# Successive replacements in a minibinder against a pyrimidinone reductase

The target was 2,5-diamino-6-(ribosylamino)-4(3H)-pyrimidinone 5'-phosphate reductase.

Target sequence: MHVHVNAAASLDGKLSSRRREQVTISGDDDFARVDEIRATADAVAVGVGTVLADDPHLTLDDPGLVAAREDRGDSPHPARVVADSRARTPTDARILDDAATTYLLVSEAAPGGRREALEAAGAELVVAGAERVSLPDAFDALEARGVDRLMVEGGGELIFSLFEAGLVDELTLYVGSLVIGGRDAPTLADGDGFVSDFPRLSLRDVERVDDGVLLTYDC

Starting binder: VSKDEIDEIMEALLEEYEALMKYMRREAEESGEGDEEFEELIEEVKKAFRRLLAYFFYKSDEY

This is the structural model for those sequences.
């Protein structure tokens, strides 16, 4: 499975404010680029924190991209993946509607009542790991279900864990021309952090996009 | 606030959120079409509660 991490960050490396409110970082050309990545993916993944904060639909907005997928025999929208170790996804989340398949990655620590409620709401559960989702095992299960290209949109805990597990193949980062700051504001990669054996990436491209910079890395 | 306390808070908040939203949406459906103010109040409640859920979630360092 090919795993493509894509994020937008401020110049000082923040994905949002310390209050976890959406901040517009990307311009129109970067948003269009992101929609094209989504359109070519088999699935788009977010952490449950994004679902709680933003209630995203994770479907394609551009009818032209939907039509292009259907013309090549694909579903109108990519599958949606939520990393959600303890089944915190609300049962009324927009991401659970019938517009696309939704995979919910949970651990054994997820309460049985929550799992049942989310299945009844339309989620397909992937159970992997004890206390936290085992990303290698969960991704093997997604690949077995036909997910060959996965786009990951964040947050910093999920992205750090993907690097820790060696699961990232490609990273694109849009660096916006703003400063957000905040000691507790989310960054591209959070979690426990590396103290040694830092993952190294190979720079593939640097491009001006809108008023910012797009960085492309291979892992 | 400990991780166990955050887990308990999250479970309680999700249960209350889902019960409240189910009730409010049922009342909106029973009142019929055109109660735009009530639909807006439902959206406001949803947004505020989701922010509270997100606030506690991010204290747990989960994904």
């Amino acid at each position: 499975m090919h795993v493509h991490v894509n994020a937008a960050a401020s110049l000082d490396g923040k994905l949002s404010s310390r209050r976890r409110e959406q901040v517009t970082i990307s311009g129109d050309d970067d948003f269009a680029r992101v929609d094209e990545i989504r359109a070519t993916a088999d699935a788009v993944a977010v952490g449950v924190g994004t679902v709680l904060a933003d209630d995203p639909h994770l479907t394609l907005d551009d009818p032209g991209l939907v039509a292009a997928r259907e013309d090549r025999g694909d579903s109108p929208h990519p599958a949606r993946v939520v990393a959600d170790s303890r089944a915190r996804t609300p049962t009324d989340a927009r991401i659970l509607d019938d517009a696309a398949t939704t995979y919910l990655l949970v651990s054994e620590a997820a309460p049985g009542g929550r799992r049942e409620a989310l299945e009844a709401a339309g989620a397909e559960l992937v159970v992997a790991g004890a206390e936290r989702v085992s990303l290698p095992d969960a991704f093997d299960a997604l690949e077995a279900r036909g997910v060959d290209r996965l786009m990951v949109e964040g947050g910093g805990e999920l992205i750090f864990s993907l690097f820790e597990a060696g699961l990232v193949d490609e990273l694109t980062l849009y660096v916006g021309s703003l400063v957000i700051g905040g000691r507790d504001a989310p960054t591209l990669a959070d979690g426990d952090g590396f103290v040694s054996d830092f993952p190294r990436l190979s720079l593939r491209d640097v491009e001006r996009v809108d008023d910012g910079v797009l960085l492309t890395y291979d892992c | 606030v400990s991780k166990d306390e955050i887990d308990e808070i999250m479970e309680a908040l999700l249960e209350e959120y889902e019960a409240l939203m189910k009730y409010m949406r049922r009342e909106a459906e029973e009142s019929g079409e055109g109660d735009e103010e009530f639909e807006e109040l439902i959206e406001e409640v949803k947004k505020a509660f989701r922010r509270l859920l997100a606030y506690f979630f991010y204290k747990s360092d989960e994904y």

All structures and binding changes described here were computed, and none was observed experimentally.

## Step 1: Y58E/S60L

The Y58E/S60L variant seemed, by prediction, to bind more strongly than the starting design. In the binder's second helix, Y58 had rested against target R20 and G49, hydrogen bonding to the G49 backbone. E58 gave up G49 but added a salt bridge to R20, while L60 only grazed target R88. The charge pair was a plausible source of the gain, though neither replacement was tested alone. This variant became the reference, the design to beat.

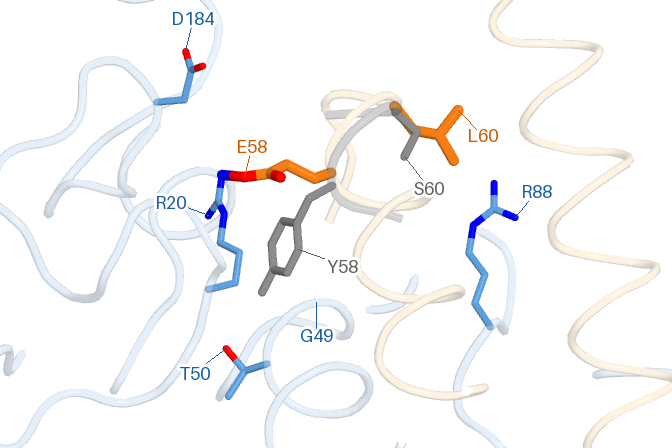
Y58E/S60L with target R20, G49 and R88, showing old side chains in gray, new ones in orange and target residues in blue. Here and below, any dashes link polar atoms that lie close in one sampled model; some don't hold up in repeat predictions, and the text doesn't count them.

## Step 2: L14K/E18D/R50K

L14K/E18D/R50K presumably made the binder far inferior to the reference in predicted binding. In the first helix, L14 had lain against target R88, P90 and R114, while E18 hydrogen bonded to T91 and paired with R114. In the second, R50 had paired with target D55 and D92. The variant could not be placed reliably, so any explanation was tentative: lysine may have been unwelcome between arginines, and aspartate too short.

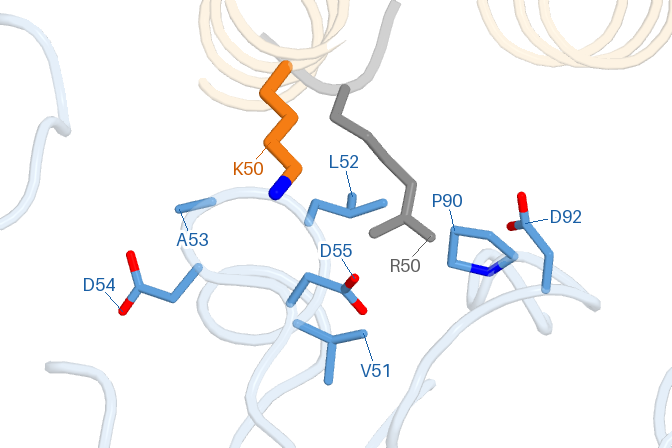
R50K with target V51, D55, P90 and D92.

## Step 3: R50K/E62D

R50K/E62D plainly lowered predicted affinity. K50 kept the salt bridges to target D55 and D92 but lost arginine's packing on D55 and P90 and its hydrogen bond to the V51 backbone. In the binder's terminal loop, D62 kept its pairing with target R88 and added R132. Elsewhere, binder L14 left P90 and R25 left D92. Preserving charge was apparently not enough when packing was lost.

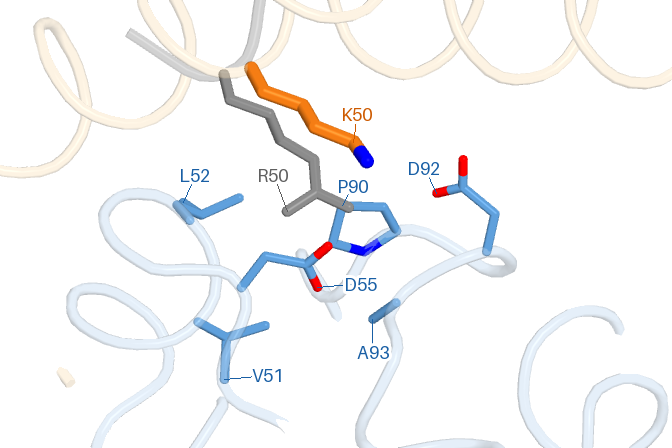
R50K with target V51, D55, P90 and D92.

## Step 4: Y17I/E18D/E62Y

On this prediction, Y17I/E18D/E62Y would make binding much weaker. Binder Y17, in the first helix, had touched target P90 and hydrogen bonded to D92, a bond isoleucine's side chain cannot make. D18 shortened the reach toward target T91 and R114, and Y62 removed the charge facing R88. With no trustworthy bound structure, these costs could not be separated.

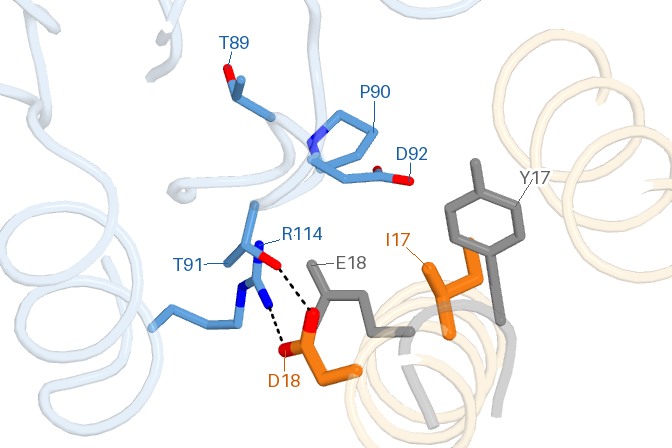
Y17I and E18D with target P90, T91, D92 and R114.

## Step 5: L14E/Y17H/A54F

The modelled interaction of L14E/Y17H/A54F lost a great deal of strength against the reference. E14 paired with target R88 but left P90, and H17 kept the hydrogen bond to D92. In the second helix, F54 added target R20 and G49 to alanine's contacts with L52 and A53. Binder E18 lost its bond to the T91 backbone, and R25 left D92. The bulky ring may have shifted the binder, or glutamate may have suited leucine's site poorly.

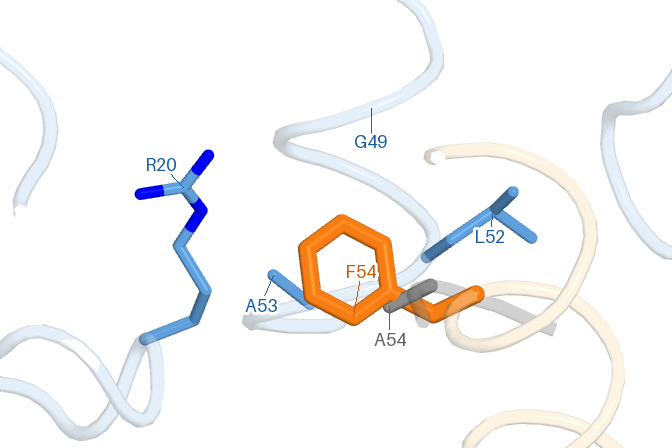
A54F with target R20, G49, L52 and A53.

## Step 6: Y63N

Relative to the reference, Y63N made the predicted interaction plainly weaker. Y63, the binder's last residue, had nestled among target R132, V133, L135, L158 and S161, hydrogen bonding to the V133 backbone and, through its own backbone, to S85. N63 held no lasting contact, and neighboring E62 lost its salt bridge to target R88. This lone replacement suggested that the large ring anchored the whole tail.

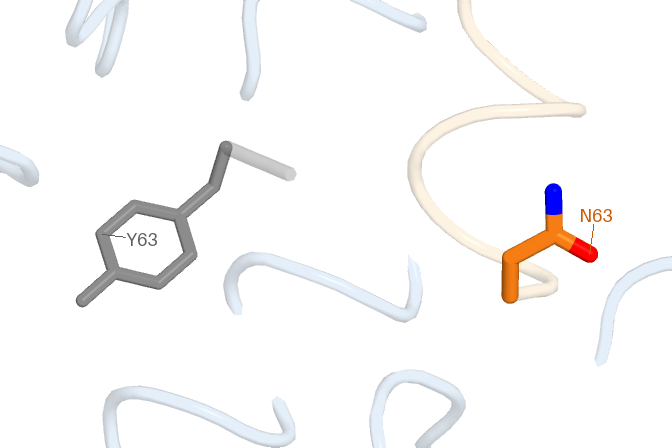
Y63N, with the old binder laid onto the new pose and no target residue near enough to draw.

## Step 7: M10Q/R50V/D61H

The M10Q/R50V/D61H variant appeared to bind far less strongly than the reference, and its computed placement was uncertain. M10, in the first helix, had leaned on target R88. Valine could offer neither the reach nor the charge of binder R50. Removing the loop's D61, which sat near the like-charged target E157, evidently could not make up for these changes.

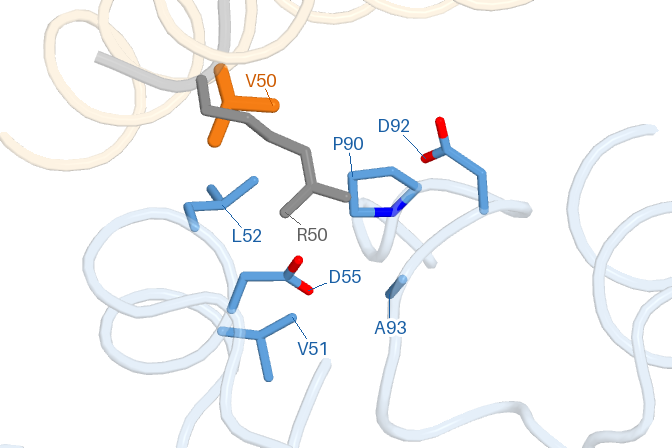
R50V with target V51, D55, P90 and D92.

## Step 8: K46L/L53S

K46L/L53S left the binder much inferior in expected binding. Both positions lay in the second helix, where K46 had paired with target D55 and L53 had touched target L52. No convincing complex emerged. Losing a charge pair and a hydrophobic contact together was a likely cause, and serine is also a poorer helix former than leucine.

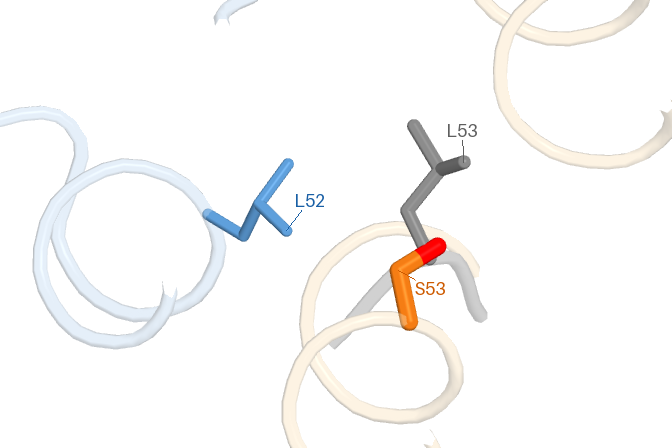
L53S with target L52.

## Step 9: R50F

R50F plainly raised computed affinity. Phenylalanine surrendered the salt bridges to target D55 and D92 and the hydrogen bond to V51, but lay against L52, D55, P90 and A93. Binder K46 now also reached D92, hydrogen bonding to its backbone. Despite the nearby acids, this site seemed to reward a broad side chain covering P90 more than a positive charge, consistent with lysine's earlier showing. R50F joined the reference.

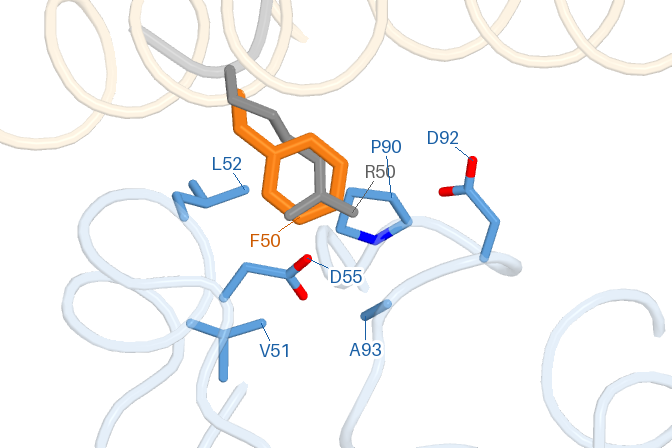
R50F with target L52, D55, P90, D92 and A93.

## Step 10: D7E/F50Y

D7E/F50Y would leave binding about the same, on this prediction. Y50 kept the ring against target L52, D55 and P90 and added hydrogen bonds to D92 and the A93 backbone. Near the start of the first helix, E7 merely brushed target R86 and R88, with which D7 had formed salt bridges. The effects may have cancelled or both been small. The reference stayed.

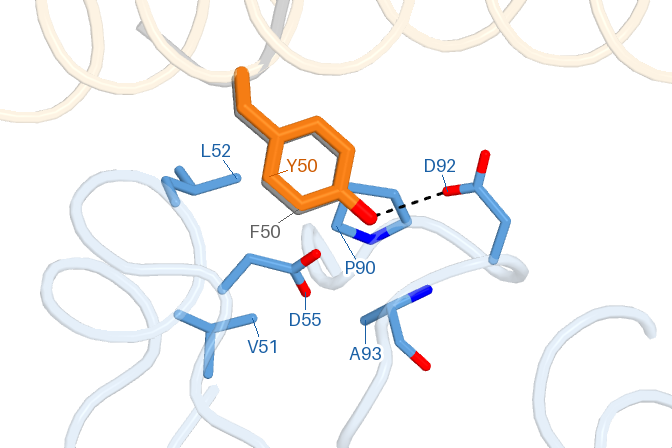
F50Y with target L52, D55, P90, D92 and A93.

## Step 11: K46Y/F50Q

The predicted interaction of K46Y/F50Q plainly lost strength. Y46 exchanged the salt bridge to target D55 for a hydrogen bond and packing, and let go of D92. Q50 hydrogen bonded to the backbone of target L52 and A53 but lacked phenylalanine's packing. New hydrogen bonds were apparently poor compensation for the ring and the charge.

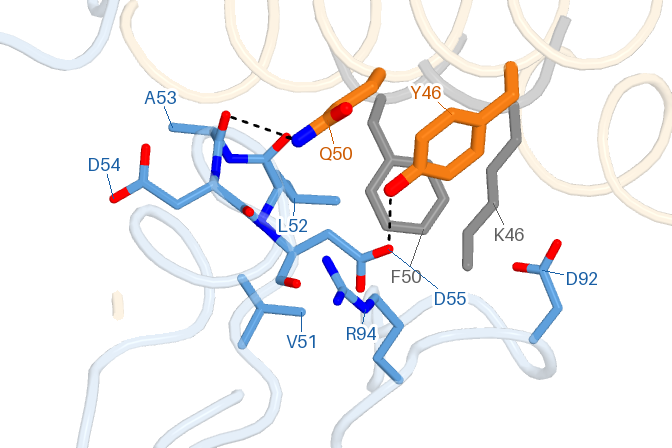
K46Y/F50Q with target L52, A53, D55 and D92.

## Step 12: D7A/Y17R

Against the reference, D7A/Y17R made the modelled interaction far weaker. A7 lost the salt bridges to target R86 and R88. R17 formed one with target D92, in place of tyrosine's hydrogen bond and packing. Either replacement could have been responsible, although every variant that replaced Y17 fared badly.

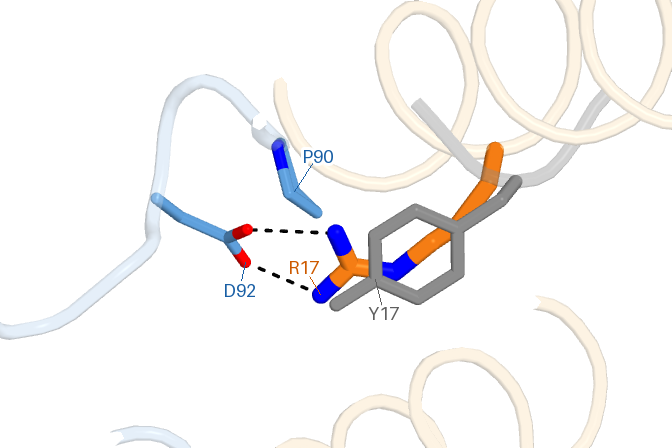
Y17R with target P90 and D92.

## Step 13: M10F/E11F/L13V

The M10F/E11F/L13V variant seemed to bind more strongly than the reference in the calculation. All three positions lay in the first helix. F10 kept methionine's contact with target R88 and added L52. F11 traded a salt bridge to target R86 for packing against R86, R88, P111 and R114. Position 13 stayed clear of the target. Aromatic rings can stack on arginine's flat, charged end, which may explain the gain, though no single replacement could be credited. All three were carried forward.

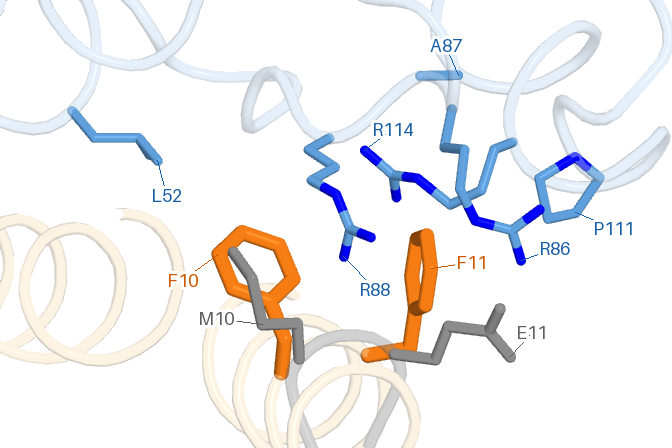
M10F and E11F with target L52, R86, R88, P111 and R114.

## Step 14: F57N

F57N presumably left the binder on par with the reference in predicted binding. In the second helix, F57 had covered target V48, G49, L52 and R88. N57 still touched L52 and hydrogen bonded to R88. Binder L60 settled against R88, Y63 shifted its contacts, and E58 lost its salt bridge to target R20. These adjustments may have balanced out, so the ring looked dispensable here. The reference kept F57.

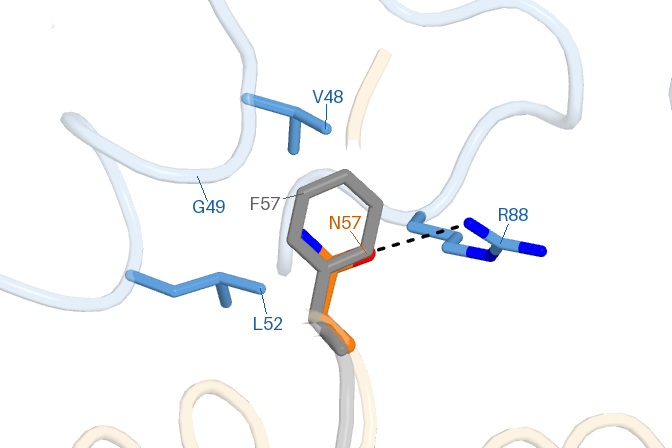
F57N with target V48, G49, L52 and R88.

## Step 15: D7E/D61P

D7E/D61P plainly lowered expected affinity. This time E7 kept the salt bridges to target R86 and R88. P61 removed the like charge beside target E157, but binder E62 lost R88 and hydrogen bonded to E157 instead, and binder R51 lost its pairing with target E21. Proline's rigid backbone may have redirected the tail, though it was not tested alone.

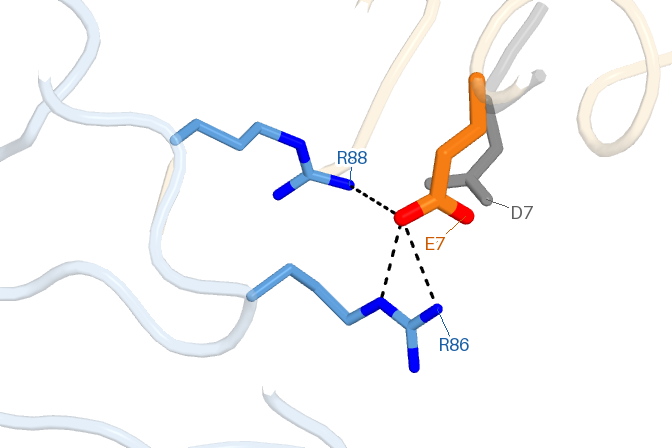
D7E with target R86 and R88.

## The final design

The best design was that of step 13, carrying M10F/E11F/L13V/R50F/Y58E/S60L. It was predicted to bind far better than the starting binder, with a confidently modelled interface.

Final binder: VSKDEIDEIFFAVLEEYEALMKYMRREAEESGEGDEEFEELIEEVKKAFFRLLAYFFEKLDEY

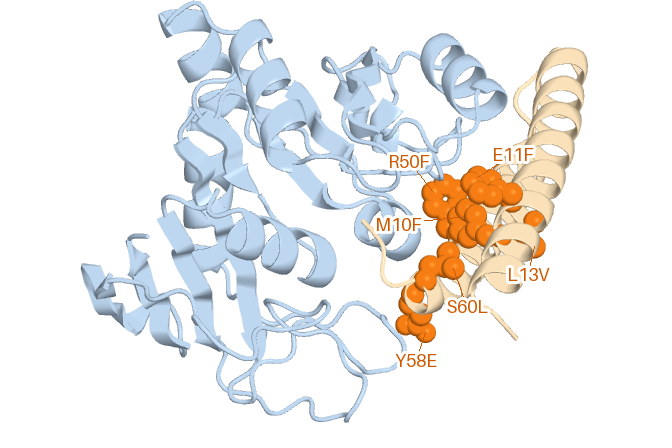
The final complex, with the target in pale blue, the binder in pale orange and side chains that differ from the start as orange spheres.

## What this target wants

The clearest preferences came from single replacements. The predictions favored an aromatic ring at binder position 50, against target L52 and P90, and tyrosine at 63, beside target V133, L135 and L158.

Evidence from combined replacements was less direct. Around target R86, R88 and R114, it favored phenylalanines at binder 10 and 11 and leucine at 14, flanked by the acids D7, E18 and E62. It also supported keeping binder Y17 at target D92, K46 at D55, L53 and a small residue at 54 against L52, and E58 at R20. Position 57 tolerated asparagine.

The predictions argued against a small polar residue at 63 and, more tentatively, against charge at 14, shortening E18, bulk at 54 and proline at 61. Overall, they favored broad packing supported by charge pairs, and trading that packing for polar contacts did not pay.